The surface this binder covers on its target, an AcrR-family DNA-binding transcriptional regulator from Streptomyces, is built from helices and loops near the N-terminus. It offers exposed valines and a leucine, with arginines, histidines and a tyrosine around them. The binder is an 88-residue minibinder with three helices. Every structure and binding effect described here is computed, and none is measured.

Target sequence: MAGVRQFDEQATLGRALEVFAVRGYRATTMLHLAVGTGVQRGSLYHAYGGKEQIFLRVFGDHTRAFLVGAAQALGQDDRHSALLAFFDHCIRSITAGTPSRGCLSTRTVIEASSEIPQVETVVRTFLDDLEDTVHNGLAAIDDDDLAVDLRSAARLVVTTTRGLAVMERAHHEPDRLRDIAAALVTSLTGHGRPG

Starting binder: SLEAELKRLFDEMEELDKKMEILMGNEPEDVTLESVLEVDRAVGDDPEAKHLYSGSTDPGETAELKKALAEFDEKNERFIEVYKELQQ

This is the structural model for those sequences.
Amino acid sequence: MAGVRQFDEQATLGRALEVFAVRGYRATTMLHLAVGTGVQRGSLYHAYGGKEQIFLRVFGDHTRAFLVGAAQALGQDDRHSALLAFFDHCIRSITAGTPSRGCLSTRTVIEASSEIPQVETVVRTFLDDLEDTVHNGLAAIDDDDLAVDLRSAARLVVTTTRGLAVMERAHHEPDRLRDIAAALVTSLTGHGRPG
Amino acid sequence: SLEAELKRLFDEMEELDKKMEILMGNEPEDVTLESVLEVDRAVGDDPEAKHLYSGSTDPGETAELKKALAEFDEKNERFIEVYKELQQ
Repeated sequence: MAGVRQFDEQATLGRALEVFAVRGYRATTMLHLAVGTGVQRGSLYHAYGGKEQIFLRVFGDHTRAFLVGAAQALGQDDRHSALLAFFDHCIRSITAGTPSRGCLSTRTVIEASSEIPQVETVVRTFLDDLEDTVHNGLAAIDDDDLAVDLRSAARLVVTTTRGLAVMERAHHEPDRLRDIAAALVTSLTGHGRPG
Repeated sequence: SLEAELKRLFDEMEELDKKMEILMGNEPEDVTLESVLEVDRAVGDDPEAKHLYSGSTDPGETAELKKALAEFDEKNERFIEVYKELQQ
């Protein structure tokens, strides 16, 4: 059956993720994937099927790993520290690579809005799971210093991660991203007025 | 010239890629050489990325698809060689 159809799957899927990050889902073809992964087009076809199946696999693996890291980052003693660690996790992901490729999930949201049902569904599911991850991480901390309810805070946080991804594409300035995140965290966890 | 050979190989590979998409029941898409080279520069400069499968094919694929895949893979091998020579 599958005699010699072996290749380094983790490396291949990692390179496929980079191809999608560079071009976006819609602009990526099987030819781009073959070139970027270094795997023969036939082998990609037989291992995975088409571009949609490869994308669903790499997006799923990537977002699951991201959510695990996000949940771990939120495991701090107070909500201020948890949110700062969460945003650091996000910013490291957004700025990963040399040069950085930006945020795949944000790009996919913008490009997949109405035409690719399974892609739209996995992106929506990821964003809902991310919101729940933030909500649940904050709920687990015995602290009551949020300026808004937990769900609203989680929604603002997730929305801000999307904005960070857009700003990163415009400026490539990690310190600016950290300043934006810190300002939101300060606003959400109190306080306010100096002196 | 090597640049002309690269372009010719790419055009032939794109034609085969479109044929394969049609054979698999998909809509073919246009691809430019520049877009492929952009991917290669951004992602594909790892020498270990050259570990490609070769060998047996899926018993369920049609003879026409199998032939197109084999032609594509042969041209892709030469494409990679020419591109490496151009980078030296």

Each trial mutates the parent, the best binder so far, and is compared with it.

Is the variant carrying V39E, Y53M and D73K a stronger binder? No, it is predicted to be far weaker. In the parent, Val39 on helix 2 nestles against target Val19, Arg23 and His32, loop residue Tyr53 meets target Val4, and Asp73 on helix 3 meets target Gln40. The variant cannot be placed reliably on the target. Charging a nonpolar contact or putting lysine near a basic surface could each be responsible, but the mutations come together.

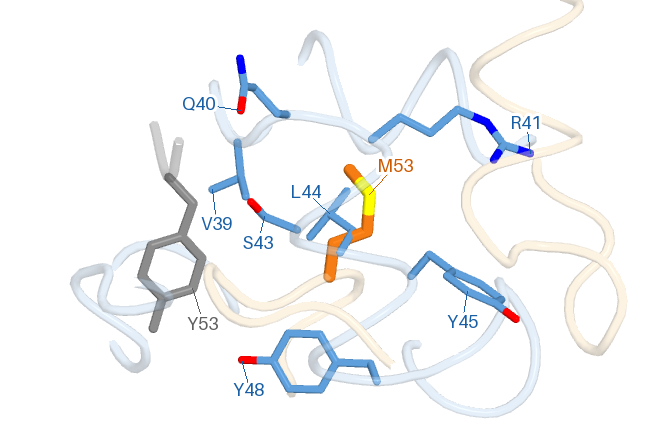
Y53M, with the variant laid onto the parent's pose, shows the old side chain in gray, the new in orange and target residues, including Gln40, Ser43 and Tyr45, in blue. Here and below, any dashes link polar atoms that lie close in one sampled model; the description keeps to bonds found in a majority of the models.

Does binding survive F10W, V31D and A49T intact? No, predicted binding weakens sharply. Binder Phe10 on helix 1 and Ala49 in a loop only graze the target, whereas loop residue Val31 lies against target Thr29, Leu31 and His32. No dependable pose emerges. Aspartate is costly to shield from water, so V31D is the natural suspect, though it is not tested alone.

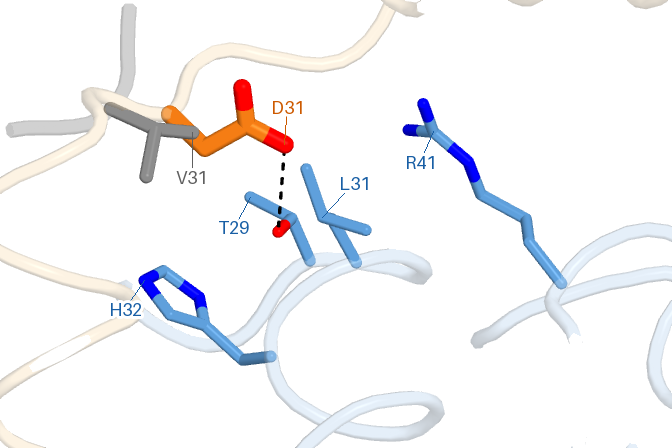
V31D is shown beside target Thr29, Leu31, His32 and Arg41.

Should we prioritize F72D when choosing which binders to make? No, move it down the list, because predicted binding falls. Binder Phe72 on helix 3 rests its ring on target Leu31 and Arg41, and with aspartate there the binder's placement becomes uncertain. A nearby arginine might seem to invite an acid, but the result suggests that nonpolar packing matters more here.

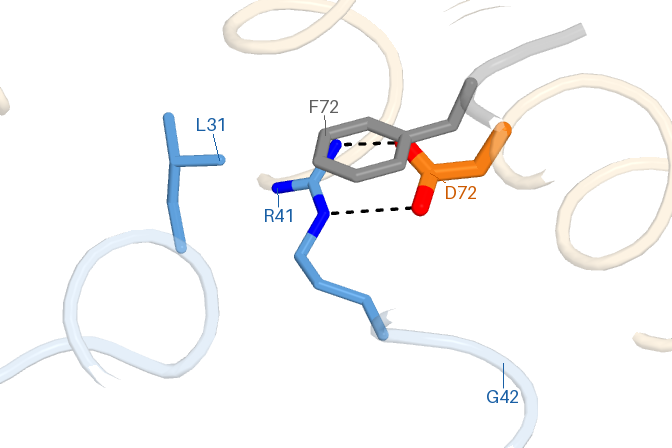
F72D is shown with target Leu31, Arg41 and Gly42.

Would L52V strengthen the binder's grip? No, modelled binding stays roughly where it was. The binder's loop residue Leu52 brushes target Gln40, while the shorter valine brushes target Arg5, Phe7 and Ser43. Exchanging such light contacts apparently matters little, and leucine stays.

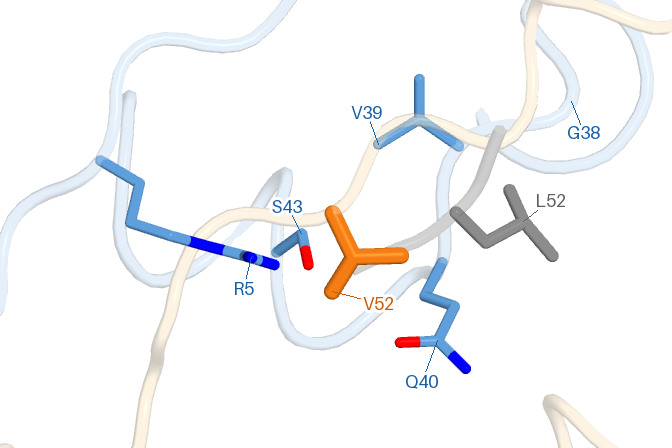
L52V appears with target Arg5, Gln40 and Ser43.

Does V43W bring about stronger binding than the parent's? No, the two are predicted to bind about equally. Binder Val43 on helix 2 sits against target Arg15, Glu18, Val19 and Gly36, while tryptophan lies on target Val35 instead. Binder Phe72 and Phe79 pick up target Ala34 and Val35, respectively, but packing around target His32 and a backbone hydrogen bond to target Arg101 are lost. Gains and losses may cancel, and valine stays.

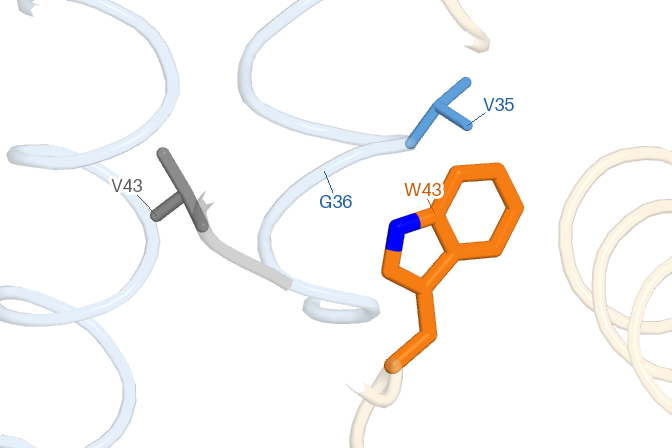
V43W is shown near target Val35 and Gly36, with the parent laid onto the new pose.

True or false: the Y53E variant binds less tightly than the parent? False, computed binding is roughly equal. The ring of binder Tyr53 leans on target Val4, which glutamate hardly reaches. That loop contact seems to contribute little, and the parent is unchanged.

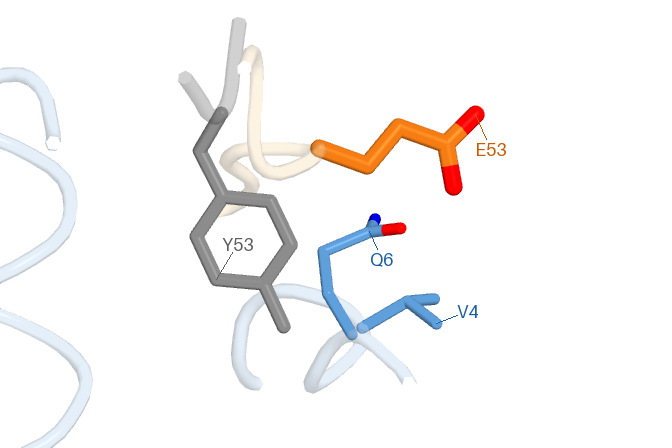
Y53E is shown near target Val4 and Gln6, with the parent laid onto the new pose.

Is the L52H variant a stronger binder? No, it is expected to bind about as well. Histidine gives up the leucine's faint contact with target Gln40 and finds no lasting partner, while binder Leu65 leaves target Tyr45. As with valine, this loop position looks tolerant, and the mutation is not kept.

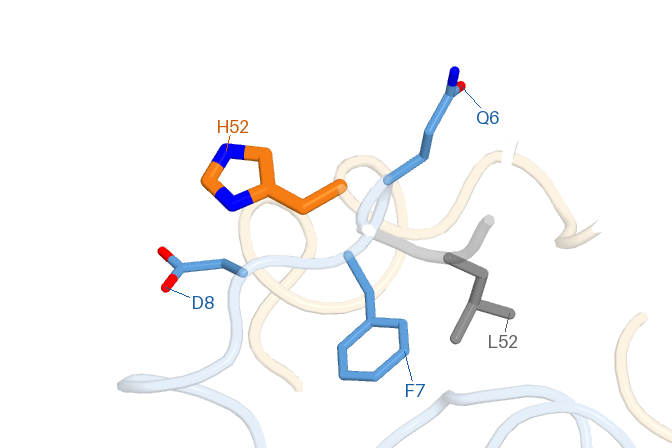
L52H appears beside target Gln6, Phe7 and Asp8, with the parent laid onto the new pose.

Does binding survive M20I intact? Yes, and it is predicted to improve. At this helix 1 position, methionine and isoleucine both lie against target Arg41, but binder Phe72 now also reaches target Ala34. The branched, less flexible isoleucine may help seat the helices against the target. This variant becomes the parent.

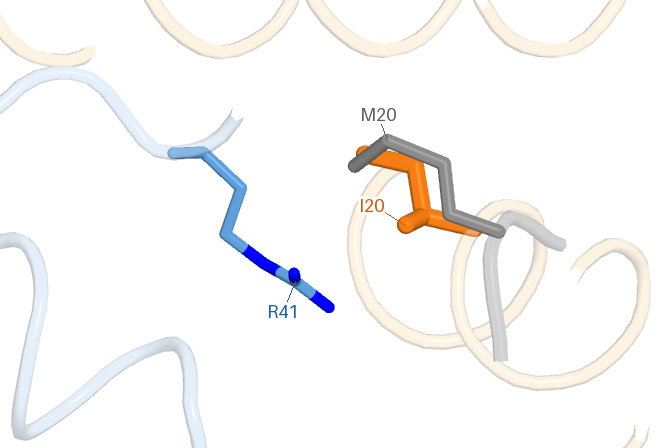
M20I is shown against target Arg41.

Should we prioritize the combination of D17R, E38P and V43E? No, predicted binding falls steeply. In the parent, Asp17 on helix 1 touches target Leu31 and forms a salt bridge with target Arg41, Glu38 on helix 2 pairs with target Arg23, and Val43 meets target Arg15, Glu18 and Gly36. The variant has no trustworthy pose. Arginine could repel arginine, proline could disrupt the helix, and glutamate could spoil the packing, but we cannot separate these effects.

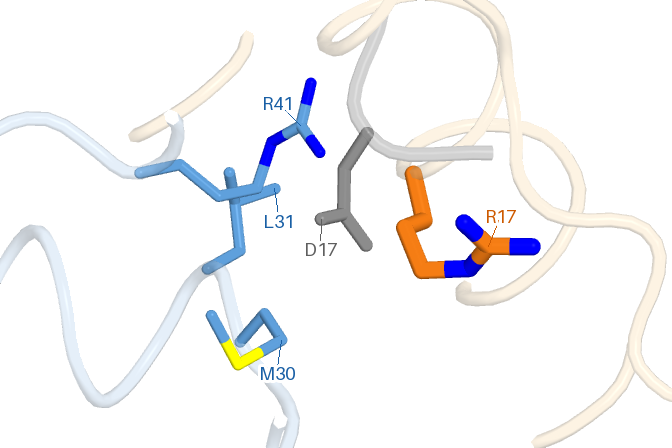
D17R is shown with target Met30, Leu31 and Arg41.

Would S35K strengthen how the binder grips the target? No, the modelled grip is far weaker. Binder Ser35 on helix 2 fits against target His32 and hydrogen-bonds to it, and with lysine no convincing complex is found. Here one mutation suffices. A long, positive side chain probably cannot fit where the small hydroxyl does.

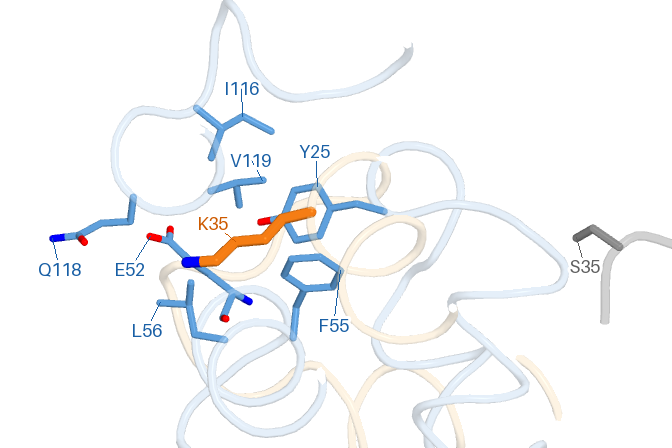
S35K, with the variant laid onto the parent's pose, is drawn with target residues including Tyr25, Glu52 and Phe55.

Does Y53H bring about stronger binding? No, predicted binding about matches the parent's. Binder Tyr53 rests on target Phe7 in this parent, whereas histidine only skims target Gln6 and Ser43, and binder Ala49 settles against target Arg15. Together with Y53E, this suggests that the tyrosine is dispensable, though it remains in the parent.

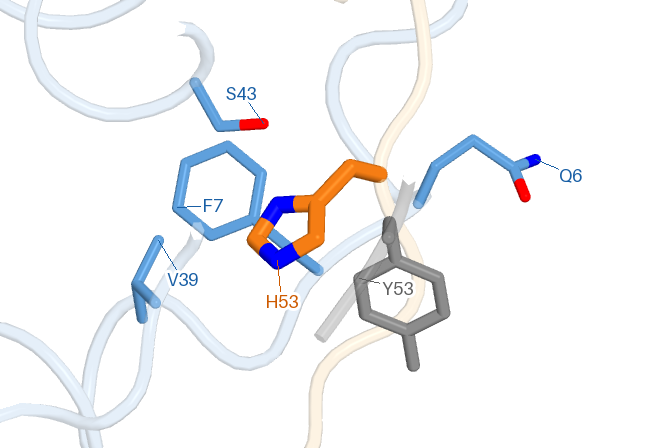
Y53H is shown near target Gln6, Phe7, Val39 and Ser43, with the parent laid onto the new pose.

True or false: the variant with E29A, S54D and G55D binds less tightly than the parent? False, it is predicted to bind more tightly. All three positions lie in binder loops. Ala29 keeps little of the glutamate's contact with target Thr29. Positions 54 and 55 have no steady partners in the parent, but Asp54 now grazes target Ser43 and Asp55 lies against target Arg5.

Elsewhere, binder Phe10 gains packing with target Leu31, and binder Glu61 with target Tyr45 and His46. Binder Ser35 loses its packing with target His32, and binder Asp46 its salt bridge to target Arg15. Acidic side chains plausibly suit this basic surface, but no single mutation can take the credit. All three are carried forward.

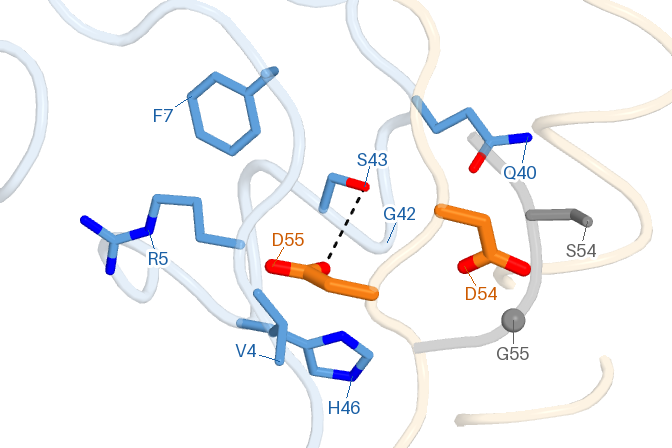
S54D and G55D appear with target residues including Arg5, Ser43 and His46.

Is the variant with E38W, D58N and D73E a stronger binder? No, it is predicted to be much weaker. Binder Trp38 covers target Val19, Val22 and Arg23 but forfeits the salt bridge to that arginine. Binder Asn58, in a loop, turns a faint contact with target His46 into a hydrogen bond, and Glu73 keeps the aspartate's contacts. The pose shifts, drawing binder Val39 away from target Val19 and Arg23. The bulky tryptophan may displace helix 2, although it is not tested alone.

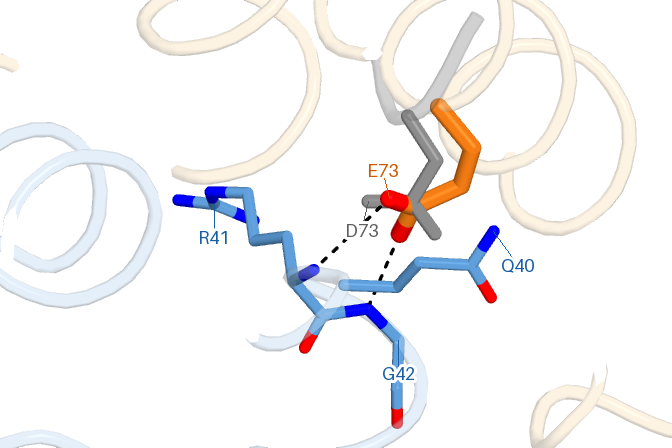
D73E is shown with target Gln40, Arg41 and Gly42.

Does binding survive D46E intact? Yes, predicted binding is essentially unchanged. The parent's loop residue Asp46 scarcely reaches target Arg15, while glutamate makes a backbone hydrogen bond with it. Such a bond may gain little over one to water, and aspartate stays.

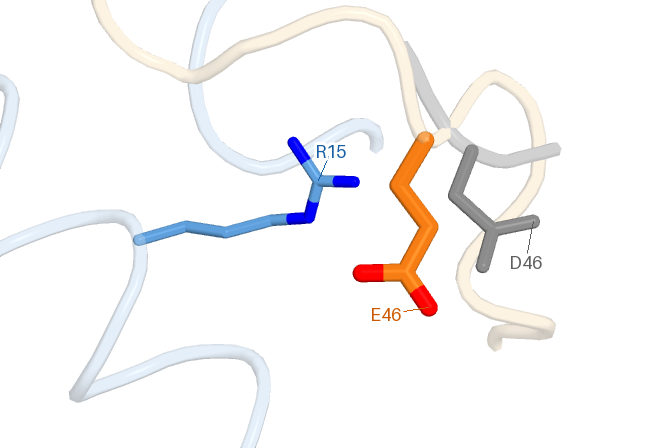
D46E is shown beside target Arg15.

Should we prioritize E61F? Yes, predicted binding rises. The binder's loop residue Glu61 lies against target Tyr45 and His46 and hydrogen-bonds to the histidine, yet phenylalanine only brushes the tyrosine, so its own contacts do not explain the gain. The benefit may be indirect: binder Glu21 gains a hydrogen bond to target Tyr45, and binder Asp17 and Ser35 pack against target Arg41 and His32, respectively, although some packing on target Leu31 and Tyr45 is lost. This variant becomes the parent.

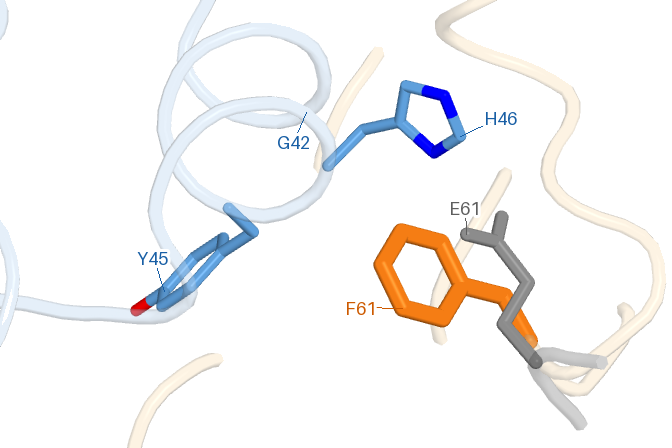
E61F appears with target Gly42, Tyr45 and His46.

Would I20Y, V39H and F61Y strengthen the grip? No, they are predicted to weaken it greatly. In the parent, Ile20 meets target Arg41 and Tyr45, Val39 fits among target Val19, Arg23 and His32, and Phe61 skims target Tyr45. The variant's position cannot be established. Rings may crowd the sites held by compact side chains at binder positions 20 and 39, but the blame cannot be divided.

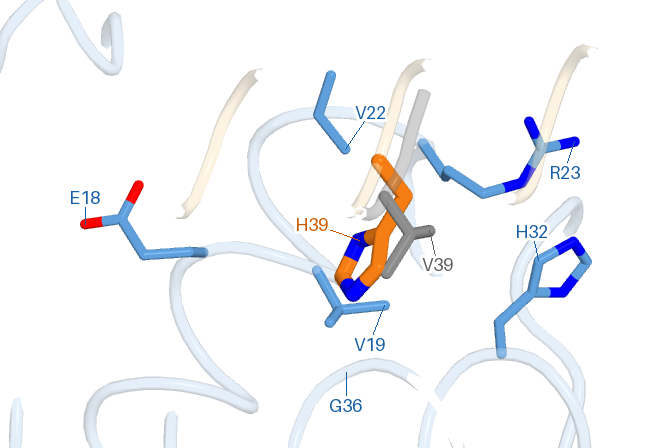
V39H, with the variant laid onto the parent's pose, is shown near target Val19, Val22, Arg23 and His32.

The best design overall carries M20I, E29A, S54D, G55D and E61F. It is predicted to bind far better than the starting binder, and its interface is modelled with confidence.

Its sequence: SLEAELKRLFDEMEELDKKIEILMGNEPADVTLESVLEVDRAVGDDPEAKHLYDDSTDPGFTAELKKALAEFDEKNERFIEVYKELQQ

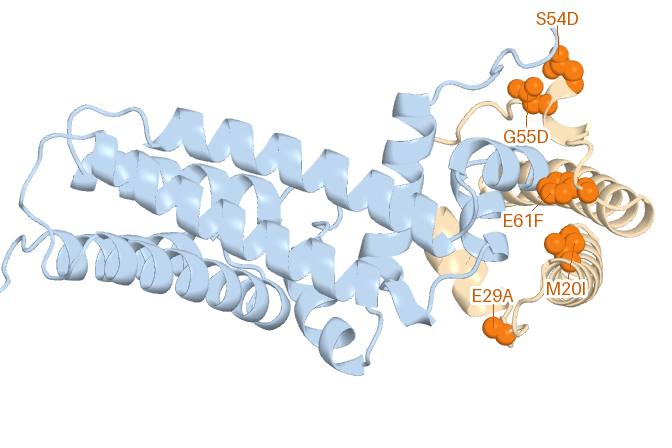
The whole complex shows the target in pale blue and the binder in pale orange, with side chains that differ from the start as orange spheres.

What, then, does this target want from a binder? Around target Leu31, Arg41 and Tyr45, the predictions favor acids combined with nonpolar packing. Binder Asp17 and Glu21 form salt bridges to the arginine, while Ile20, Met24 and Phe72 supply the packing. Single mutations support isoleucine over methionine at binder position 20 and phenylalanine over aspartate at 72.

Along binder helix 2, they favor a small hydrogen-bonding Ser35 facing target His32, an acidic Glu38 facing target Arg23, and a compact, nonpolar Val39, though the evidence for the last two comes from combined mutations. On helix 3, binder Asp73 and Asn76 hydrogen-bond to the target's backbone, and Phe79 covers target Val35. In the binder's loops, the predictions favor Phe61 and, as a set, Ala29, Asp54 and Asp55. Binder positions 43, 46, 52 and 53 tolerate the single mutations tried, without predicted gain.

The clearest things to avoid are lysine at binder position 35 and aspartate at 72. Less certainly, the predictions argue against charge at 31 or 39, a reversed charge at 17, proline at 38, and rings at 20, 38 or 39.